The target is a beta-lactamase hydrolase-like protein phosphatase-like domain-containing protein from a Gammaproteobacteria bacterium.

Target sequence, possibly a single domain: MASEDIFNFIRIDENSLTAGQPSEDQLADLAKEGCDLILNLATIDPQYSLDDEEESCRSLGMTYLHIPVEWTAPKMEDYQAFKAAMEQAAGQKILVHCAANYRATAFYAVYAEQSLGWSNERADALIARIWESNPDWLMDDVWKEYIGVIRRKG

Starting minibinder: GKFSEEYVKKVIKEFGPAMKEFKEALKKFEGYPDAEAYAAHRAKNELRELGLSDSELDELVSAIVKELRK

Structure prediction before any mutation:
């Protein structure tokens, strides 16, 4: 599928996709392939963000939700908003993305563990596909503690 | 199978404007791997005209990062 060319793309299942930042053309591909919801977890920066992703999604008939997760200070309310959005969109075809799929895989993996019956091993494997892809960029203590707190609550 | 330091420096010079932008992004996003990885993705796309395989481009971008951070 053309959407599989999105940077760092991962197909979880037919309705669950994670990736880095899609281009305008890739958003159009997602719409043609039946994607219902684009859930952006990145903060806005011209280095990777589209000019107006919300309008691009709207014009293509997809719902857009933006939960900007600050890399240096991720908040529990960010994850809680994500979890609520995923619960409301159950059964829809969803892309969860950020810049390079780090935030997206972390959030999806923990959500799947808490809500979709995933084992700890399966959640860890998804996180590792991205977070262990470059040994110079291993998960830091901020993200380890953040994910750990969320997982302990489950 | 790695690229020589001399070749890497030649590529950086040949793709000067794109490599300058890449160097600036690496500084801006230090400690922010999500954005650094995207910057590397953009740099890789600039280098596709070299005709290298996808895996060779990944190796070249990695070598460029090391050179730019010296």
């Amino acid at each position: 599928m053309a959407s599989e060319d999105i940077f760092n793309f991962i197909r979880i299942d037919e309705n669950s996709l994670t990736a880095g930042q899609p281009s305008e053309d890739q958003l159009a591909d997602l719409a043609k392939e039946g994607c219902d919801l684009i859930l952006n977890l990145a903060t806005i920066d011209p280095q990777y963000s589209l000019d107006d992703e919300e309008e691009s999604c709207r014009s293509l008939g997809m719902t857009y939700l933006h939960i900007p997760v600050e890399w240096t200070a991720p908040k529990m309310e960010d994850y809680q908003a994500f979890k609520a959005a995923m619960e409301q969109a159950a059964g829809q075809k969803i892309l969860v993305h950020c810049a390079a799929n780090y935030r997206a895989t972390a959030f999806y993996a923990v959500y799947a563990e808490q809500s979709l019956g995933w084992s700890n091993e399966r959640a860890d494997a998804l996180i590792a596909r991205i977070w262990e892809s470059n040994p110079d960029w291993l998960m830091d203590d901020v993200w380890k503690e953040y994910i750990g707190v969320i997982r302990r609550k489950g | 199978g790695k690229f020589s330091e001399e070749y890497v420096k030649k590529v950086i010079k040949e793709f000067g404007p794109a490599m300058k932008e890449f160097k600036e992004a690496l500084k801006k996003f230090e400690g922010y791997p999500d954005a650094e990885a995207y910057a590397a993705h953009r740099a890789k796309n600039e280098l596709r005209e070299l005709g290298l395989s996808d895996s060779e481009l990944d190796e070249l971008v990695s070598a460029i990062v090391k050179e730019l951070r010296k």

None of these binders was made or assayed, so every structure and outcome is a prediction.

The first mutant, D34E+E36M+Y38I, edited binder helix 3. D34 had formed a salt bridge with target R103 and hydrogen bonds to the target backbone at A99 and A100; E36 had rested on target W137, and Y38 on target F7, Q21, Y48 and A99. The mutant ranked level with the starting design, which remained the baseline. E34 kept the polar contacts and M36 stayed on W137, but the binder shifted and lost its salt bridge to target D45. New contacts, including I38 against target W71, may have compensated.

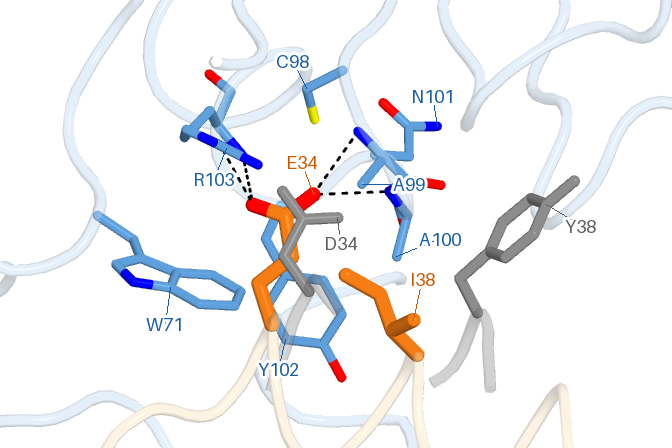
Binder edits D34E+Y38I near target W71, A99 and R103, with old side chains gray, new ones orange and target residues blue. Only one of the repeated predictions is pictured each time, with dashes for its possible hydrogen bonds; a bond that most other predictions lack is treated as absent in the text.

In A25L+F29L+R69D, the main contact at stake was binder F29, which lay against target D45 and Q47; A25 only grazed target Q47, and R69 target W137. A large predicted loss followed. The binder could not be placed reliably, so no contacts were available to explain it.

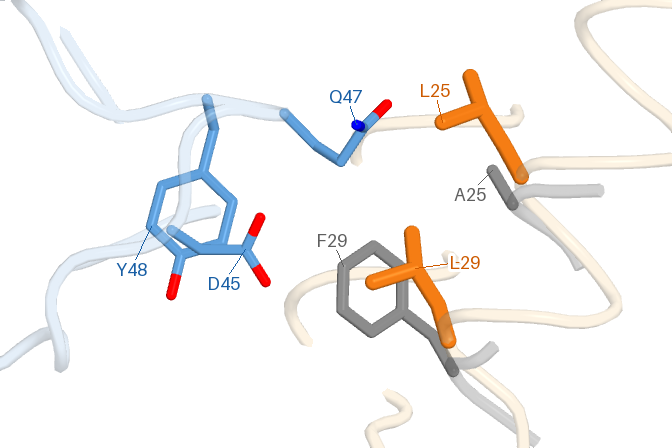
Binder edits F29L+A25L beside target D45, Q47 and Y48.

A37L+A39Y enlarged two helix 3 alanines, of which A37 touched target F7 and A39 had no consistent partner. This mutant ranked far worse and gave no trustworthy binding mode. Crowding by either larger side chain was a plausible cause.

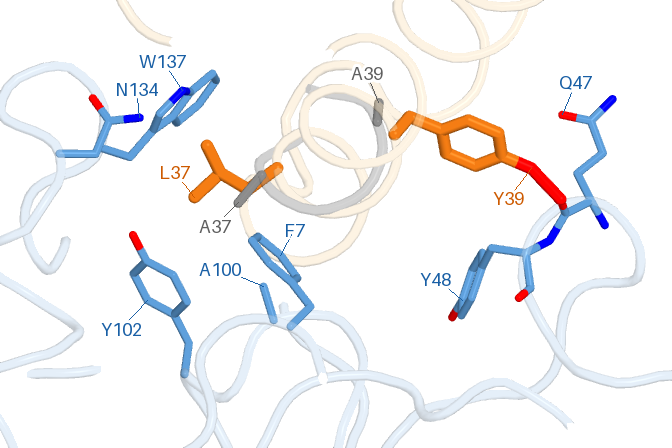
Binder edits A37L+A39Y among target F7, Y48 and W137.

E21V+A25I changed two helix 2 residues that brushed target Q47. The pair was predicted to destabilize the complex greatly. V21 had no lasting contact, while I25 pressed against Q47 and binder R42 lost a hydrogen bond to that glutamine. Hydrophobic bulk may have suited this polar neighborhood poorly.

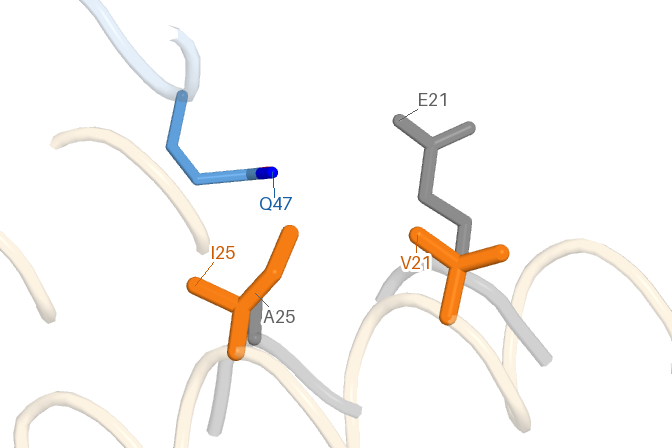
Binder edits A25I+E21V next to target Q47.

Y38Q replaced the binder ring lying among target F7, Q21, Y48 and A99 with a flexible amide. It ranked worse. Q38 kept most of that packing and hydrogen-bonded to the backbone of A99, but no longer reached target Q21, and the backbone of binder G31 lost its bond to target W71. The new bond perhaps failed to repay the cost of taking an amide out of water.

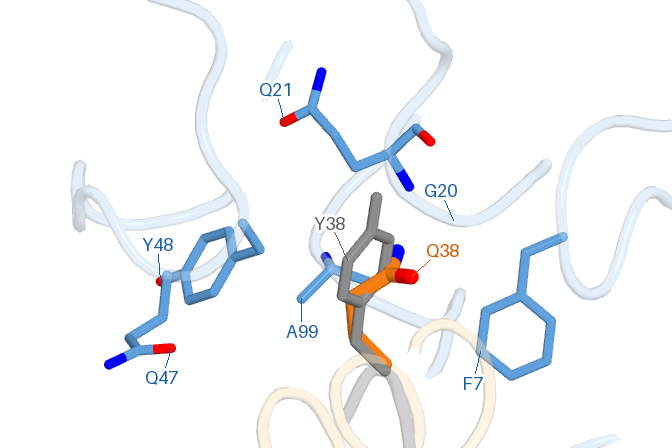
Binder edit Y38Q with target F7, Q21, Y48 and A99.

A25E put an acid where the binder's alanine had just reached target Q47. The result was a predicted loss. E25 settled against Q47, but binder Y32 gave up hydrogen bonds to target Y48 and R103, suggesting that the extra length or charge disturbed the fit farther along the interface.

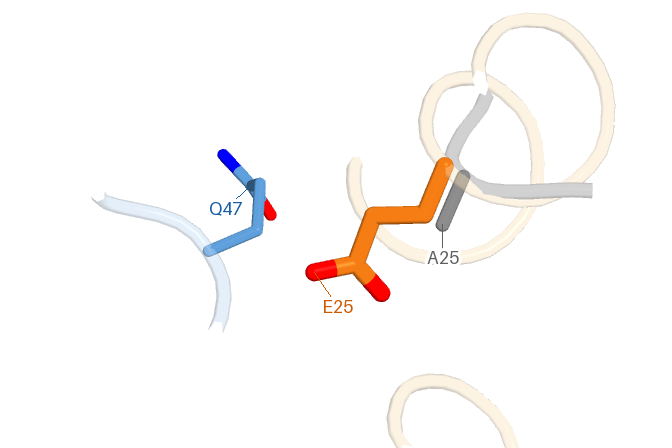
Binder edit A25E beside target Q47.

E21S shortened another binder side chain at the fringe of target Q47. The ranking was essentially unchanged, and the edit was not kept. Serine made equally faint contact, while binder F29 picked up target Y48. The glutamate had apparently contributed little.

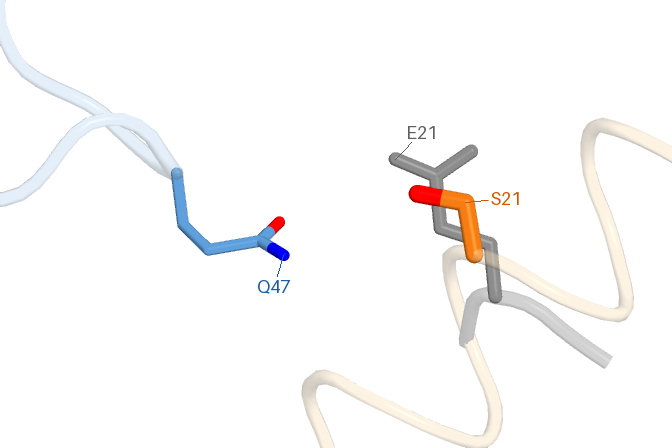
Binder edit E21S beside target Q47.

E21S+Y38G combined that edit near target Q47 with removal of the ring that touched target F7, Q21, Y48 and A99. The mutant ranked better and became the baseline. G38 hardly met the target, but S21 now hydrogen-bonded to Q47 through both backbone and side chain, and binder A25 closed onto the same residue. Binder G31 and Y32 lost hydrogen bonds. Since E21S alone had been neutral, removing the ring probably let helix 2 sit more favorably.

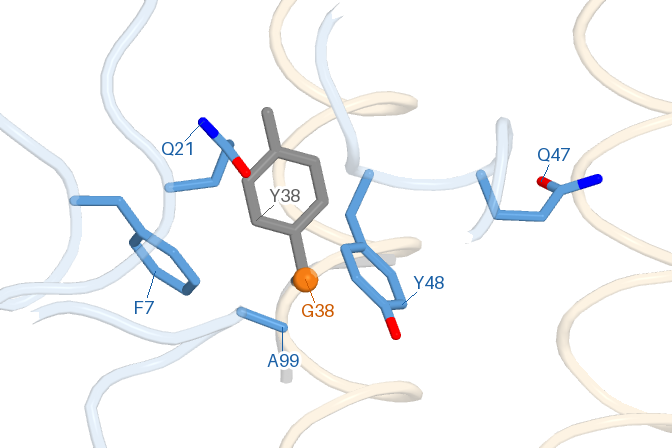
Binder edit Y38G among target F7, Q21, Y48 and A99.

S21Y+A25R put long side chains in place of the serine bonded to target Q47 and the alanine resting on it. The predicted loss was large. No dependable placement emerged, possibly because the space around Q47 could not hold such bulk.

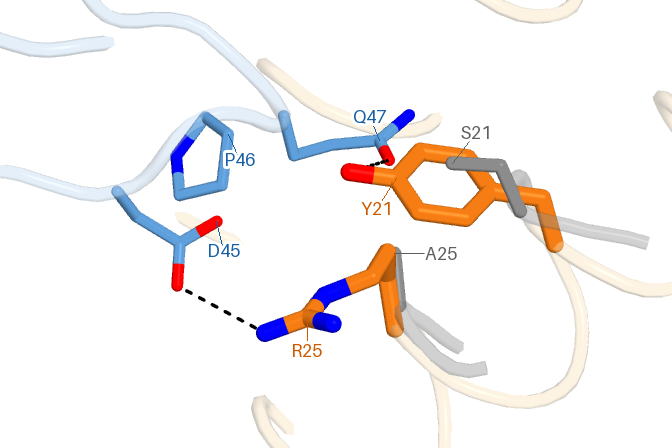
Binder edits S21Y+A25R near target D45, P46 and Q47.

P33D+A35M+E36F altered the start of helix 3. P33 had nestled among target W71, Y102 and W137, A35 had touched target Y48, and E36 had skimmed W137. The mutant ranked far worse, and its position on the target was uncertain. Putting a charge among aromatic rings was one likely cost, though the edits were not separated.

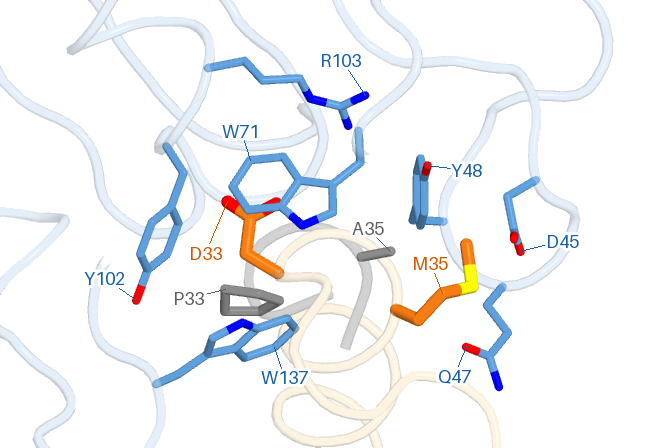
Binder edits P33D+A35M with target Y48, W71, Y102 and W137.

F22M exchanged a helix 2 phenylalanine that scarcely reached target Q47. It was predicted to destabilize the complex. M22 had no steady partner, and binder G31 regained its bond to target W71, so the contacts did not explain the loss. The ring may have supported the binder's own fold.

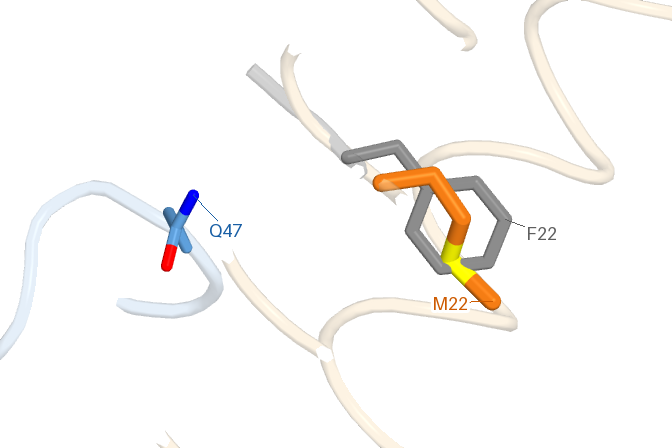
Binder edit F22M near target Q47.

K28R+F29Y+R42K made conservative swaps along one target loop. K28 had paired with target D45, F29 had covered target D45, Q47 and Y48, and R42 had bonded to the backbone of target P46. Together they produced a large predicted loss. R28 and K42 preserved their contacts, whereas Y29 hydrogen-bonded to D45 and left Q47 and Y48. Binder A35 also came off Y48, so looser packing along the loop was a possible cause.

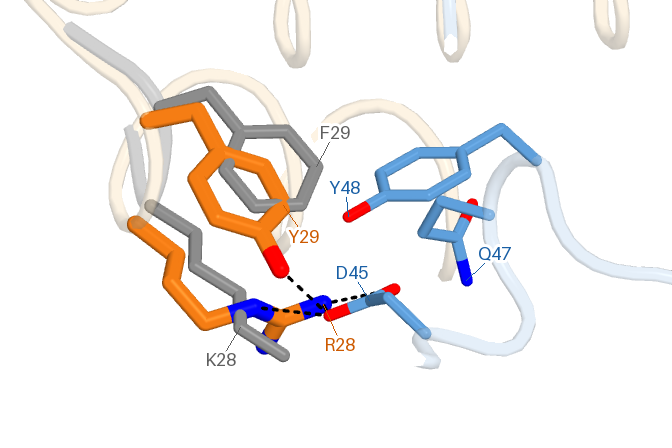
Binder edits F29Y+K28R against target D45, Q47 and Y48.

Y32N shrank a binder loop residue that leaned on target W71 and T72. This brought a predicted gain, and the edit joined the baseline. N32 still touched W71, binder G31 recovered its backbone bond to that tryptophan, and binder D34 added a bond to the backbone of target N101. The smaller residue probably let its neighbors seat better.

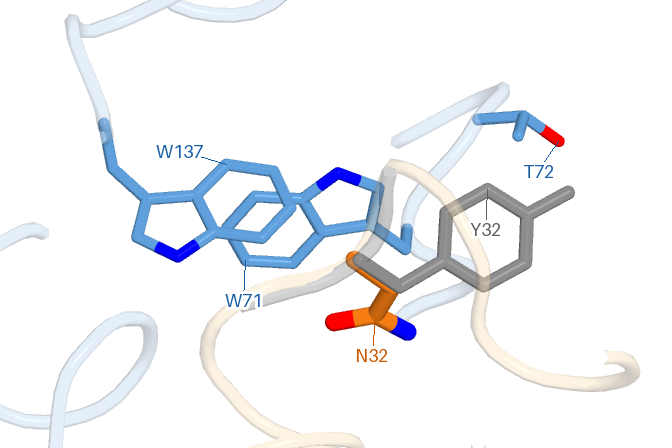
Binder edit Y32N near target W71, T72 and W137.

G38Y restored the original tyrosine where the binder's glycine had only glancing contact with target F7, Y48, A99 and their neighbors. It ranked about the same, and the baseline kept glycine. The ring recovered its old packing, but binder S21 lost its hydrogen bond to target Q47. These effects may have canceled, and the value of removing the ring evidently depended on the surrounding sequence.

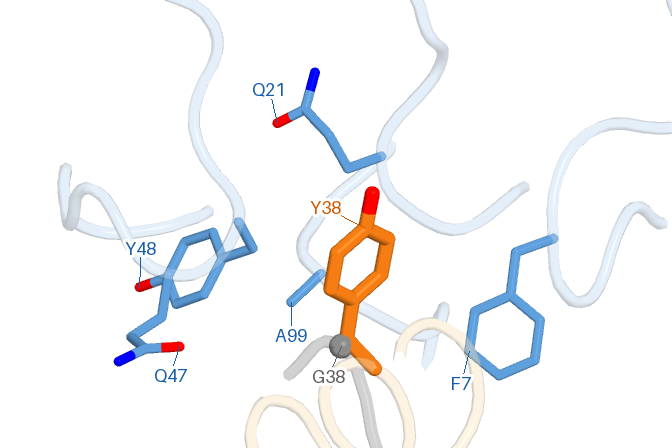
Binder edit G38Y among target F7, Q21, Y48 and A99.

A35N+E36Q+H41Y changed helix 3 residues that lay on target Y48, W137 and F7, respectively. The set was predicted to stabilize the complex and was carried forward. All three kept those partners, and N35 added hydrogen bonds to target Y48 and R103. Binder G31 also gained a backbone bond with target D140, P33 reached target M139, and A37 moved from F7 to W137. N35 may have helped by satisfying polar groups once served by binder Y32, but no mutant isolated its share.

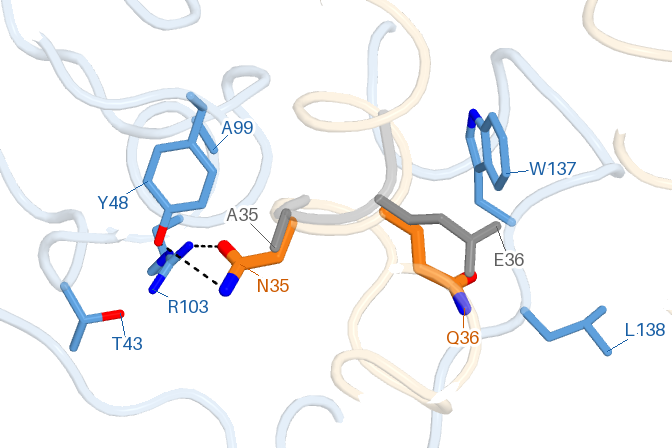
Binder edits A35N+E36Q with target Y48, R103 and W137.

F29W enlarged the binder ring spanning target D45, Q47 and Y48. It ranked worse than the new baseline. Tryptophan touched the same residues and binder S21 gained a backbone bond to Q47, but binder A39 lost its contact there. The wider ring may have pushed helix 3 away from the target loop.

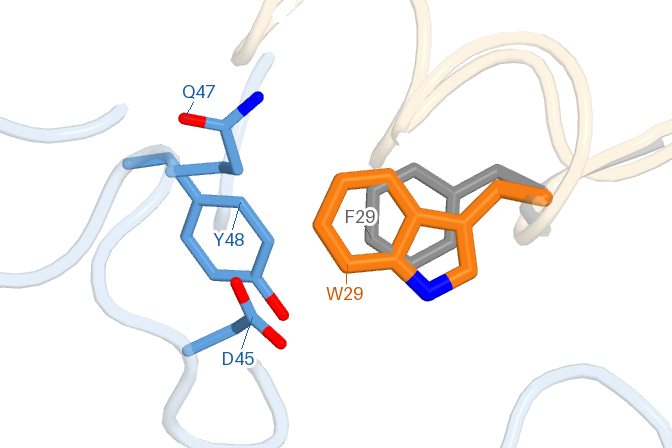
Binder edit F29W against target D45, Q47 and Y48.

A39S+V65W edited the binder alanine touching target Q47 and a helix 4 valine touching target W137. The complex was predicted to be strongly destabilized. S39 made only faint contact, W65 found no stable partner, and the binder lost contacts with target M139 and D140. Tryptophan may have been too large for the valine's place, although the serine could also have contributed.

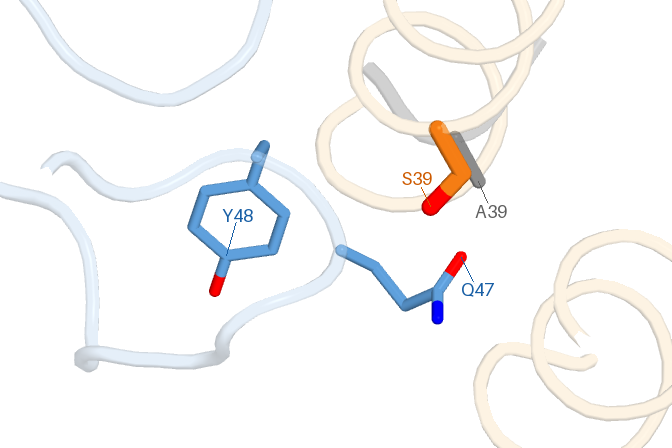
Binder edit A39S beside target Q47 and Y48.

A25L+L26I+Y41R replaced binder residues resting on target Q47, W137 and F7, respectively. It ranked far worse. The binder adopted a different orientation, with L25 out of contact, I26 just brushing target N134, and R41 bonded to the backbone of target P46 and Q47. Those bonds apparently could not replace the lost packing.

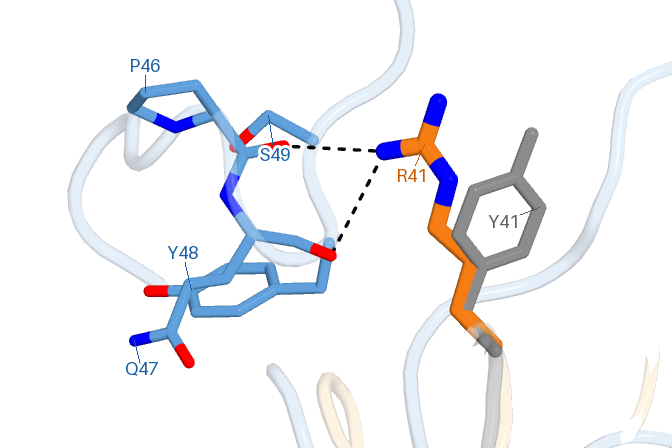
Binder edit Y41R near target P46, Q47 and Y48, with the old binder overlaid on the new pose.

F29Y+E30P+P33S spanned the binder loop between helices 2 and 3. F29 had covered target D45, Q47 and Y48, E30 had no regular contact, and P33 had fitted among target W71, Y102, W137 and M139. The outcome was a large predicted loss. Y29 again bonded to D45 and left Q47, P30 and S33 touched only W71, and binder G31 lost its bonds to target W71 and D140. Moving the proline probably reshaped the binder loop and left the aromatic cluster poorly filled.

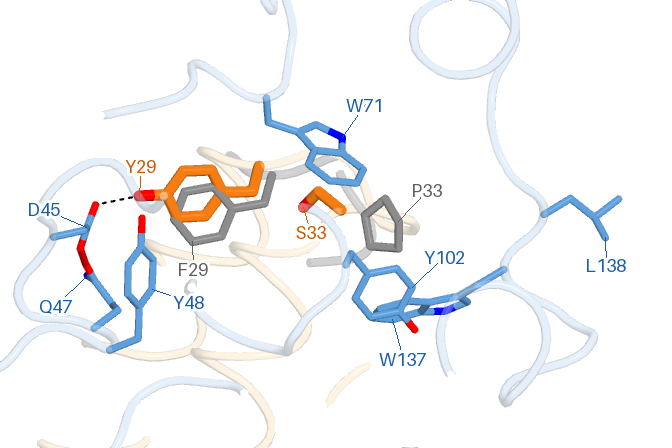
Binder edits P33S+F29Y with target D45, Y48, W71, Y102 and W137.

The best design overall carried E21S+Y32N+A35N+E36Q+Y38G+H41Y. It ranked far better than the start, and its interface was predicted with confidence.

Final sequence: GKFSEEYVKKVIKEFGPAMKSFKEALKKFEGNPDNQAGAAYRAKNELRELGLSDSELDELVSAIVKELRK

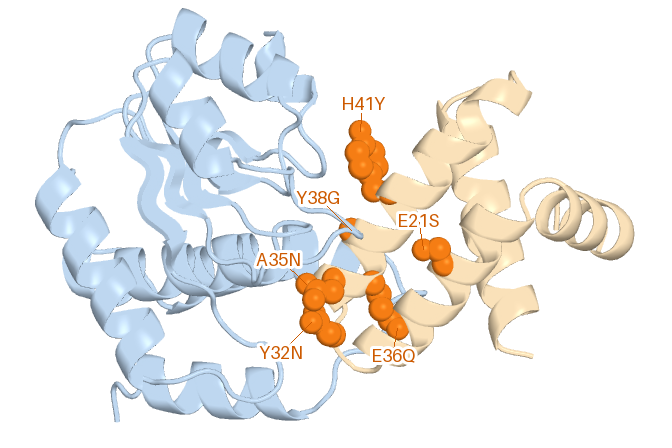
The final complex, with the target pale blue, the binder pale orange and side chains that differ from the start as orange spheres.

The predictions favored a binder anchored at the start of helix 3. There, an acid at binder position 34 paired with target R103 and the nearby backbone, proline at 33 fitted against target W71, Y102 and W137, and glycine at 31 supplied backbone hydrogen bonds. Asparagine was preferred to tyrosine at 32. Binder N35, Q36 and Y41 were favored as a set, facing target Y48, W137 and F7.

Along the target loop from D45 to Y48, the favored binder offered serine at 21, alanines at 25 and 39, phenylalanine at 29, and the basic K28 and R42. Binder position 38 accepted glycine or tyrosine once N32 was present, while L26 and V65 gave hydrophobic cover to target W137.

The predictions argued against glutamine at binder position 38, methionine at 22 and tryptophan at 29. Every mutant that enlarged binder A25 or replaced F29, P33 or A39 also ranked worse, though most carried other edits. Added bulk or a new hydrogen bond seldom brought a predicted gain when it unseated existing contacts.